# Edits to a minibinder against a DUF4326 domain-containing protein

The target is a DUF4326 domain-containing protein from a marine sediment metagenome.

Target sequence: MEKVVNIGIVNGIRPYYDIYIGRGLYYPNARFSQSKWHNPFRVKKFGLKKALELYEKHIRNNVRLWNALHELKNKVLGCWCKPEPCHGDILIKLLKEKSEN

Starting binder sequence: NNFSKMSSKSYKRFLKRAIRELRRLAKILKGDKKMYKLLKRFIKIARRLLKDDDMDKEDFGQGLSFFENMIYQARILAKKLNQ

Computed backbone of the complex, before any changes:
């Protein structure tokens, strides 16, 4: 069963994840390349609700991303936002929808 | 609890505290060239983020993770110097 986890380090250990879904960042002692699953809609600019609505449209309207959703099946998705709602929740919703059709 | 506990204001308070701690650790670890350079780079990043008005929860989560881990690692090394 796929799920979204916050991958912030706890007691010196990064929680397990299969697929990073966040924006690219480069701190000196770690790097995270930008995921194709990143949310390009900044929550500060749009608010959470609108950012997630735009993100859903973004995935639905992008043939490459829509066709790649199966890659997320049974994967642990790494983000920085949990326990708050985030774009990873949209990905899981859309994967379930696609799998049921 | 439906409130986010990390606002932009709260995160900037965290960054200010992190800068103070990073500077303290850099003084202790000045003899460790690699660690000293790394601590200075983190201080520079924190100062840049204090000026950033376009941060969100993803940025806060990233910053919390990396600054806390850097401080944690530096504290371990500083403790060893006192033994």
């Amino acid at each position: 069963m796929e799920k979204v986890v916050n991958i912030g380090i706890v007691n010196g250990i990064r929680p397990y994840y299969d697929i990073y879904i966040g924006r690219g960042l480069y701190y000196p002692n770690a790097r995270f390349s930008q995921s194709k699953w990143h949310n390009p809609f900044r929550v500060k600019k749009f608010g959470l609700k609108k950012a997630l609505e735009l993100y859903e449209k973004h995935i639905r309207n992008n043939v490459r991303l829509w066709n790649a959703l199966h890659e997320l099946k049974n994967k642990v998705l790494g983000c920085w936002c949990k326990p708050e709602p985030c774009h990873g929740d949209i990905l899981i919703k859309l994967l379930k929808e696609k799998s049921e059709n | 609890n439906n409130f986010s506990k990390m606002s932009s204001k709260s995160y900037k308070r965290f960054l200010k505290r992190a800068i103070r701690e990073l500077r303290r650790l850099a003084k202790i670890l000045k003899g460790d060239k690699k660690m000293y350079k790394l601590l200075k780079r983190f201080i520079k990043i924190a100062r840049r983020l204090l000026k950033d008005d376009d941060m969100d929860k993803e940025d806060f989560g990233q910053g919390l993770s990396f600054f806390e881990n850097m401080i944690y690692q530096a504290r371990i090394l500083a403790k060893k110097l006192n033994q």

All structures and binding outcomes described here are computed predictions, not measurements.

## L38F and Q62L

The pair L38F and Q62L is predicted to be unfavorable for binding. In the starting design, L38 in the binder's second helix rests against target P28, and Q62 in the third helix lies against target L25 and W80. The mutant cannot be placed on the target with confidence, so its contacts are unknown. A larger ring at 38 or a branched side chain at 62 could fit poorly, but their effects cannot be separated. The starting sequence remains the working design.

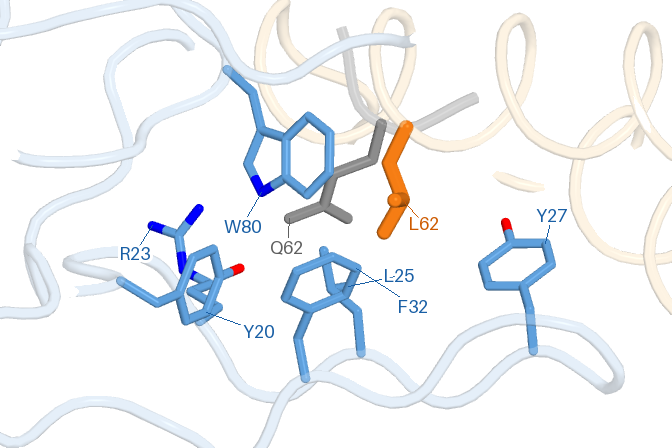
Q62L near target L25, Y27 and W80, with the old side chain in gray, the new one in orange and target residues in blue. Throughout, dashed lines are the polar contacts of just the one model drawn; some don't hold up in repeat predictions, and the text doesn't count them.

## G61R

G61R probably impairs binding. G61, in the binder's third helix, only grazes target W80, and with arginine there the complex has no reliable pose. A long, charged side chain may be too much for the space beside the tryptophan. The edit is dropped.

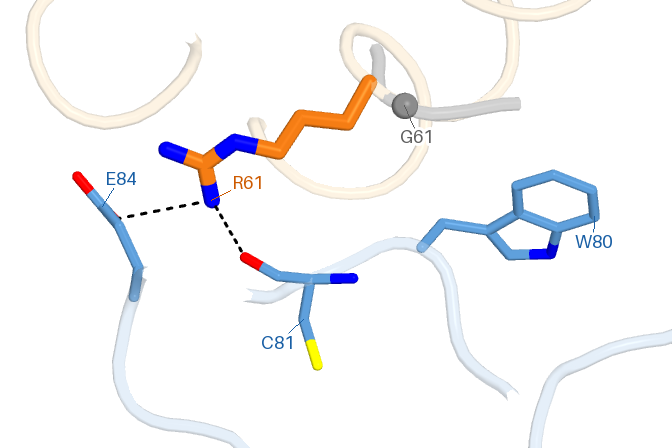
G61R with target W80, C81 and E84.

## I45V and K57R

The mutant carrying I45V and K57R shows a rise in predicted affinity. In the binder's second helix, valine at 45 keeps the packing that isoleucine had on target Y27 and P28. In the third helix, K57 lies against target E84, whereas R57 packs on V43 and hydrogen-bonds to the backbone of P85. Arginine's broad guanidinium group is well suited to reaching a backbone carbonyl, which could explain the gain, though this mutant alone cannot divide the credit. Both edits enter the working design.

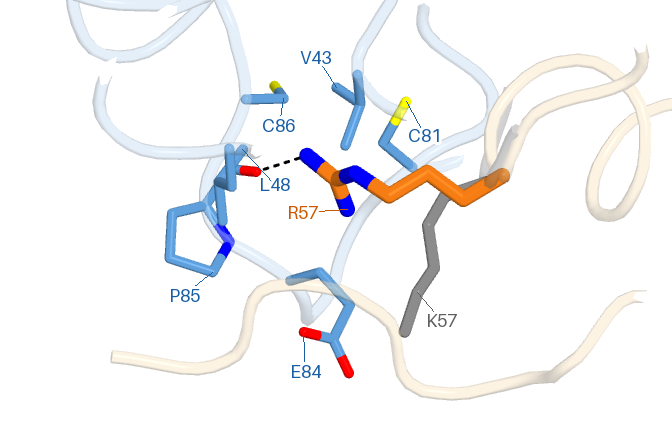
K57R with target V43, C81, E84 and P85.

## F3N

F3N has essentially no effect on modelled binding. Position 3 lies in a loop at the binder's N-terminus, and neither phenylalanine nor asparagine keeps a steady contact with the target. The aromatic ring therefore seems to contribute little to the interface. The working design keeps F3.

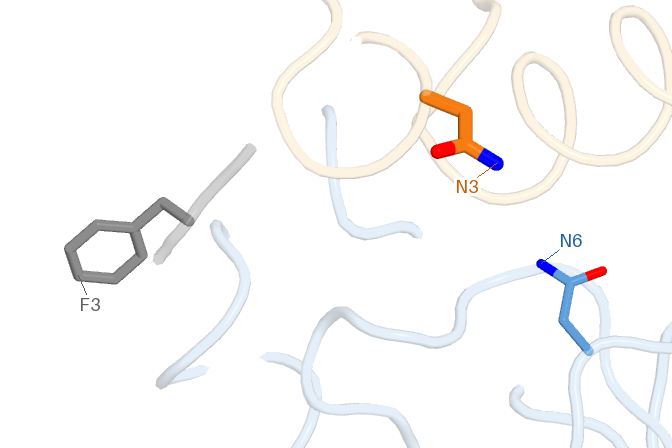
F3N near target N6, with the old binder laid onto the new pose.

## D59W

D59W probably impairs binding severely. D59, in the binder's third helix, forms salt bridges with target R23 and R42, and the tryptophan mutant yields no dependable pose. The edit removes a negative charge from a basic patch and puts a bulky ring in its place, and either change could be responsible. D59 stays.

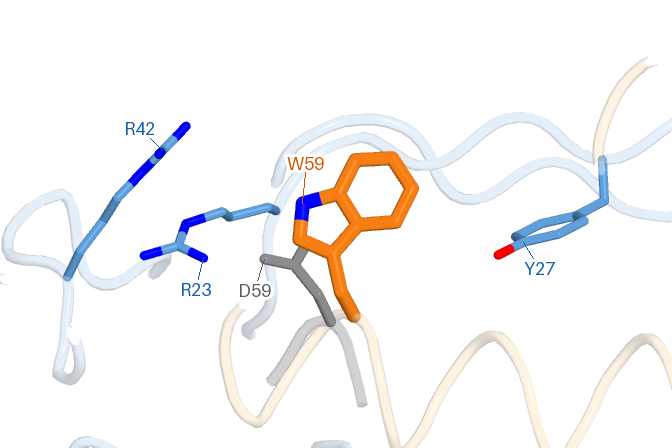
D59W with target R23, Y27 and R42.

## Q62A

Q62A brings a large rise in predicted affinity. Binder Q62 packs on target L25 and W80, while alanine touches only W80, and binder F66 also loses its contact with L25. These losses do not themselves explain the gain. A small side chain with a strong preference for helix may let the third helix settle more comfortably against the tryptophan. That reading is compatible with the earlier result for the larger leucine, although L38F accompanied that edit. A62 is carried forward.

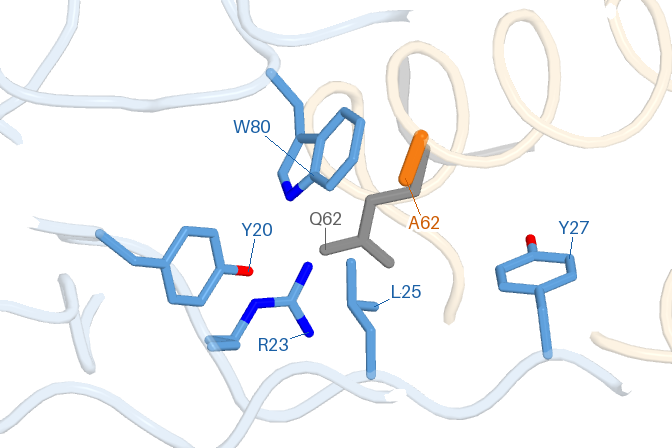
Q62A with target L25, Y27 and W80.

## G61A

G61A is predicted to be favorable. Where the binder's glycine only brushes target W80, the added methyl group packs against it. The mutant comes out ahead even though binder E58 loses its salt bridge with target R23 and binder S65 loses its packing on target G8. Alanine plausibly fills a small gap and steadies the helix, in a space that appears unable to take arginine. A61 joins the working design.

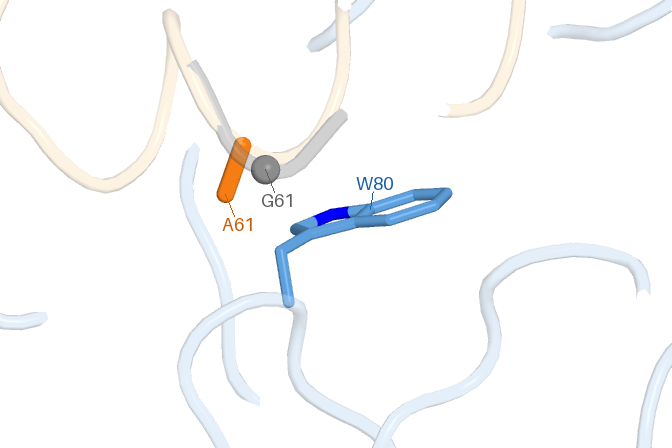
G61A beside target W80.

## M55L

M55L probably makes no difference to binding. Methionine, in the loop between the binder's second and third helices, makes only glancing contact with target R42 and K44, and leucine does the same. Exchanging one hydrophobic side chain for another seems to matter little at so marginal a site. The edit is not kept.

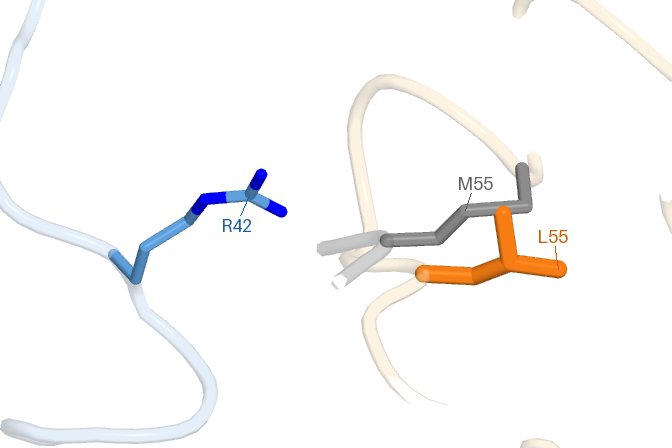
M55L near target R42.

## F42N

F42N lowers the predicted affinity. In the working design, F42 of the binder's second helix packs on target P28 and N29, whereas asparagine scarcely reaches P28. Binder L38 picks up contact with N29, and binder E58 regains its salt bridge with target R23, but these do not make up the difference. Aromatic rings pack well against proline, and a short polar amide is likely a poor substitute. F42 is retained.

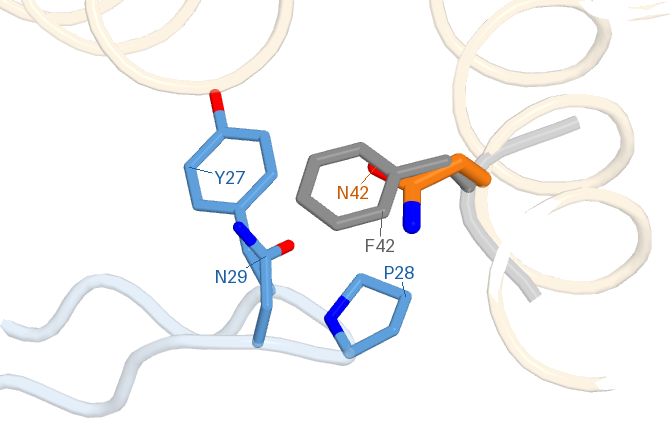
F42N with target Y27, P28 and N29.

## D56T

D56T is computed to be unfavorable. From the loop before the binder's third helix, D56 packs along target R42, V43 and K44, forms a salt bridge with R42, and hydrogen-bonds to the backbone of V43 and K44. Threonine only packs on R23 and R42. The carboxylate appears to do a double job, pairing with a positive charge and accepting backbone hydrogen bonds, which a neutral hydroxyl does not reproduce. The working design keeps D56.

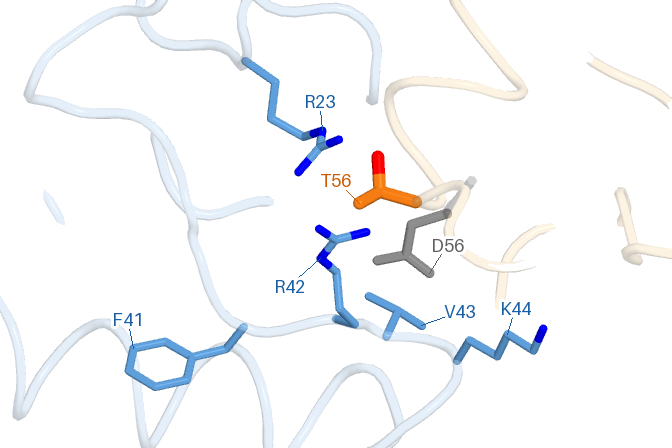
D56T with target R23, R42, V43 and K44.

## N2Q and M70S

Together, N2Q and M70S probably weaken binding a great deal. N2, in the binder's N-terminal loop, has no steady target contact, and glutamine only skims target E84. Nearby, binder S4 loses its packing on E84. Position 70, in the third helix, has no lasting contact as either methionine or serine.

These small changes hardly account for so large a drop. Methionine may support the binder's own fold, or the N-terminus may shift unhelpfully, but neither edit is tested alone. Both are discarded.

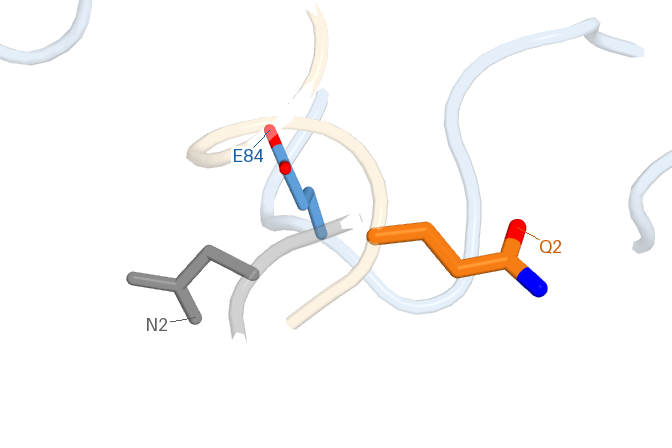
N2Q near target E84, with the old binder laid onto the new pose.

## F42N and M55L

The mutant combining F42N and M55L falls in predicted affinity. Binder N42 packs on target P28 here, but lacks the phenylalanine's contact with N29. L55 just touches target K44, where methionine also grazes R42. Elsewhere, binder L38 gains contact with N29, binder G63 gains a backbone hydrogen bond to target Y27, and binder E58 recovers its salt bridge with target R23 while losing its packing on C81.

Since F42N alone is predicted to be unfavorable and M55L alone about neutral, the missing aromatic ring is the likelier cause. Neither edit is adopted.

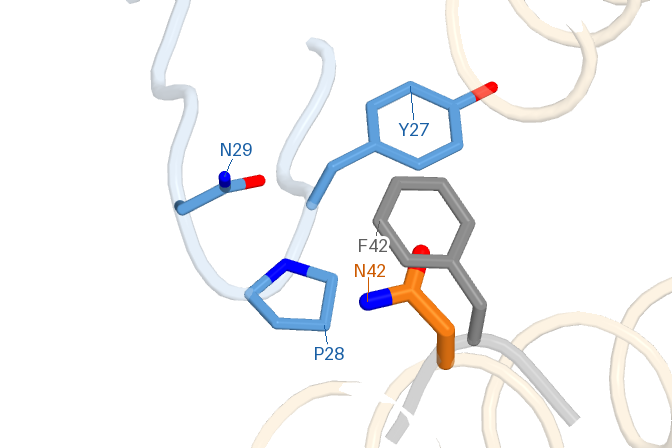
F42N in the double mutant, with target Y27, P28 and N29.

## R41I

R41I is predicted to be strongly unfavorable. Arginine and isoleucine at this position in the binder's second helix both pack on target P28, but in the mutant, binder L38 loses its own contact with that proline. A β-branched side chain may disturb how the helix sits, or the arginine may serve the binder's fold. The contacts alone do not explain the size of the loss. R41 stays.

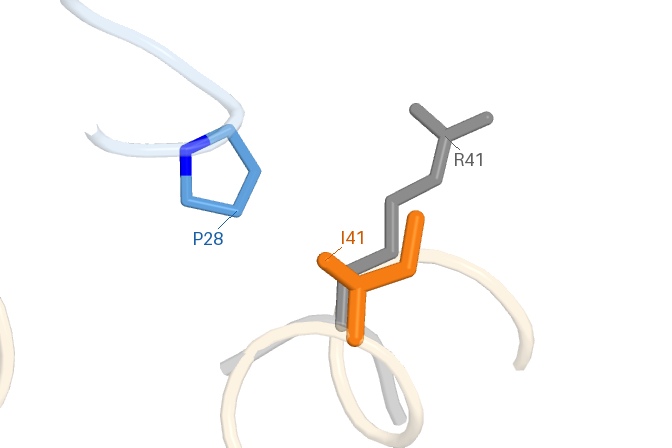
R41I beside target P28.

## D53E

D53E probably leaves binding about the same. Aspartate and glutamate at this binder loop position both make a backbone hydrogen bond with target K44. The contact evidently tolerates an extra methylene group, and the negative charge is preserved. The working design keeps D53.

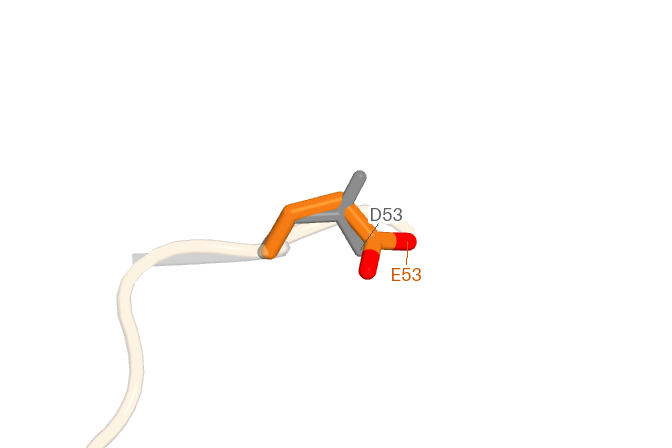
D53E, with no target residue close enough to be drawn.

## R57K

R57K reduces the predicted affinity. Binder R57 packs on target V43 and C81 and hydrogen-bonds to the backbone of P85, while lysine gives these up and only brushes E84. Binder D56 and E58 gain salt bridges with target R23, without offsetting the loss.

This reversal isolates one of the edits introduced together as I45V and K57R. It suggests that arginine contributed to that earlier gain through its shape and hydrogen bonding, since lysine carries the same charge. R57 is retained.

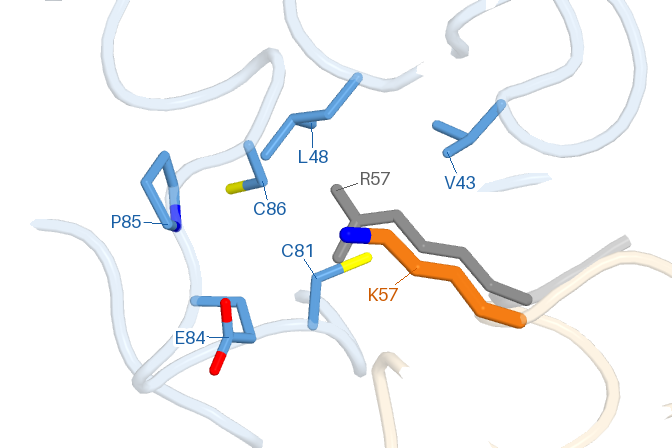
R57K with target V43, C81, E84 and P85.

## D59E

D59E has no appreciable effect on computed binding. In the working design, binder D59 forms a salt bridge with target R23. Glutamate preserves it, and binder D56 also pairs with R23 in the mutant. Set beside D59W, this suggests that the site accepts either acidic side chain but not a bulky neutral one. D59 is kept.

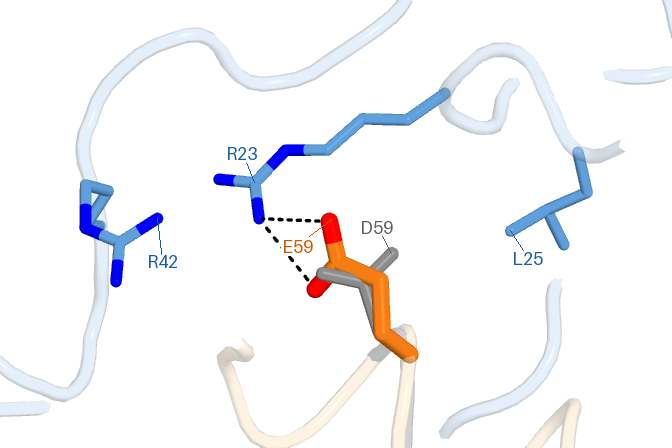
D59E with target R23, L25 and R42.

## The final design

The best design carries I45V, K57R, G61A and Q62A. It is predicted to bind far better than the starting design, and its interface is modelled with confidence.

Final binder sequence: NNFSKMSSKSYKRFLKRAIRELRRLAKILKGDKKMYKLLKRFIKVARRLLKDDDMDREDFAAGLSFFENMIYQARILAKKLNQ

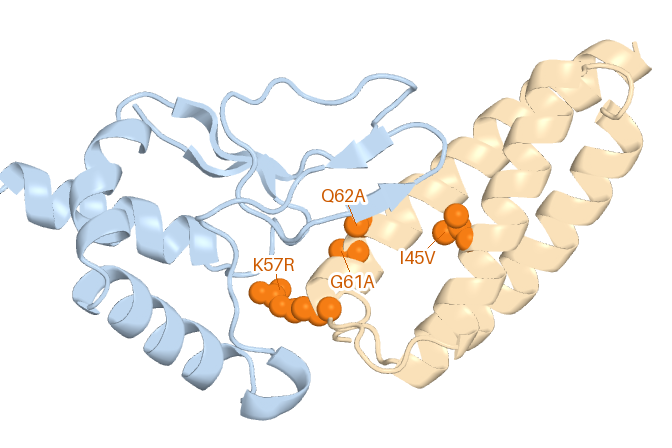
The whole final complex, with the target in pale blue, the binder in pale orange and the side chains that differ from the start as orange spheres.

## What the predictions favor for this target

Against target W80, the predictions favor small nonpolar side chains, with alanine at binder positions 61 and 62. Binder E58 and F66 also pack on this tryptophan, and F66 extends to target Y27, A30 and F32. Further contacts come from binder F67 on target Y27, S65 and N69 on I9, and S4 on E84, although none of these binder positions is varied.

The target's basic patch, formed by R23, R42 and K44, is best met by acidic residues. Aspartate is favored at binder 56, where it also bonds to the target backbone, and either aspartate or glutamate serves at 53 and 59. At 57, arginine is preferred for its reach to target V43, C81 and P85.

Around target P28, the favored arrangement keeps binder L38, R41 and the aromatic F42, with valine accepted at 45. Positions 3 and 55 tolerate the substitutions tried, without predicted benefit.

The predictions argue against arginine at 61, tryptophan at 59, threonine at 56, lysine at 57, asparagine at 42 and isoleucine at 41. They also disfavor L38F with Q62L and N2Q with M70S, though only as pairs.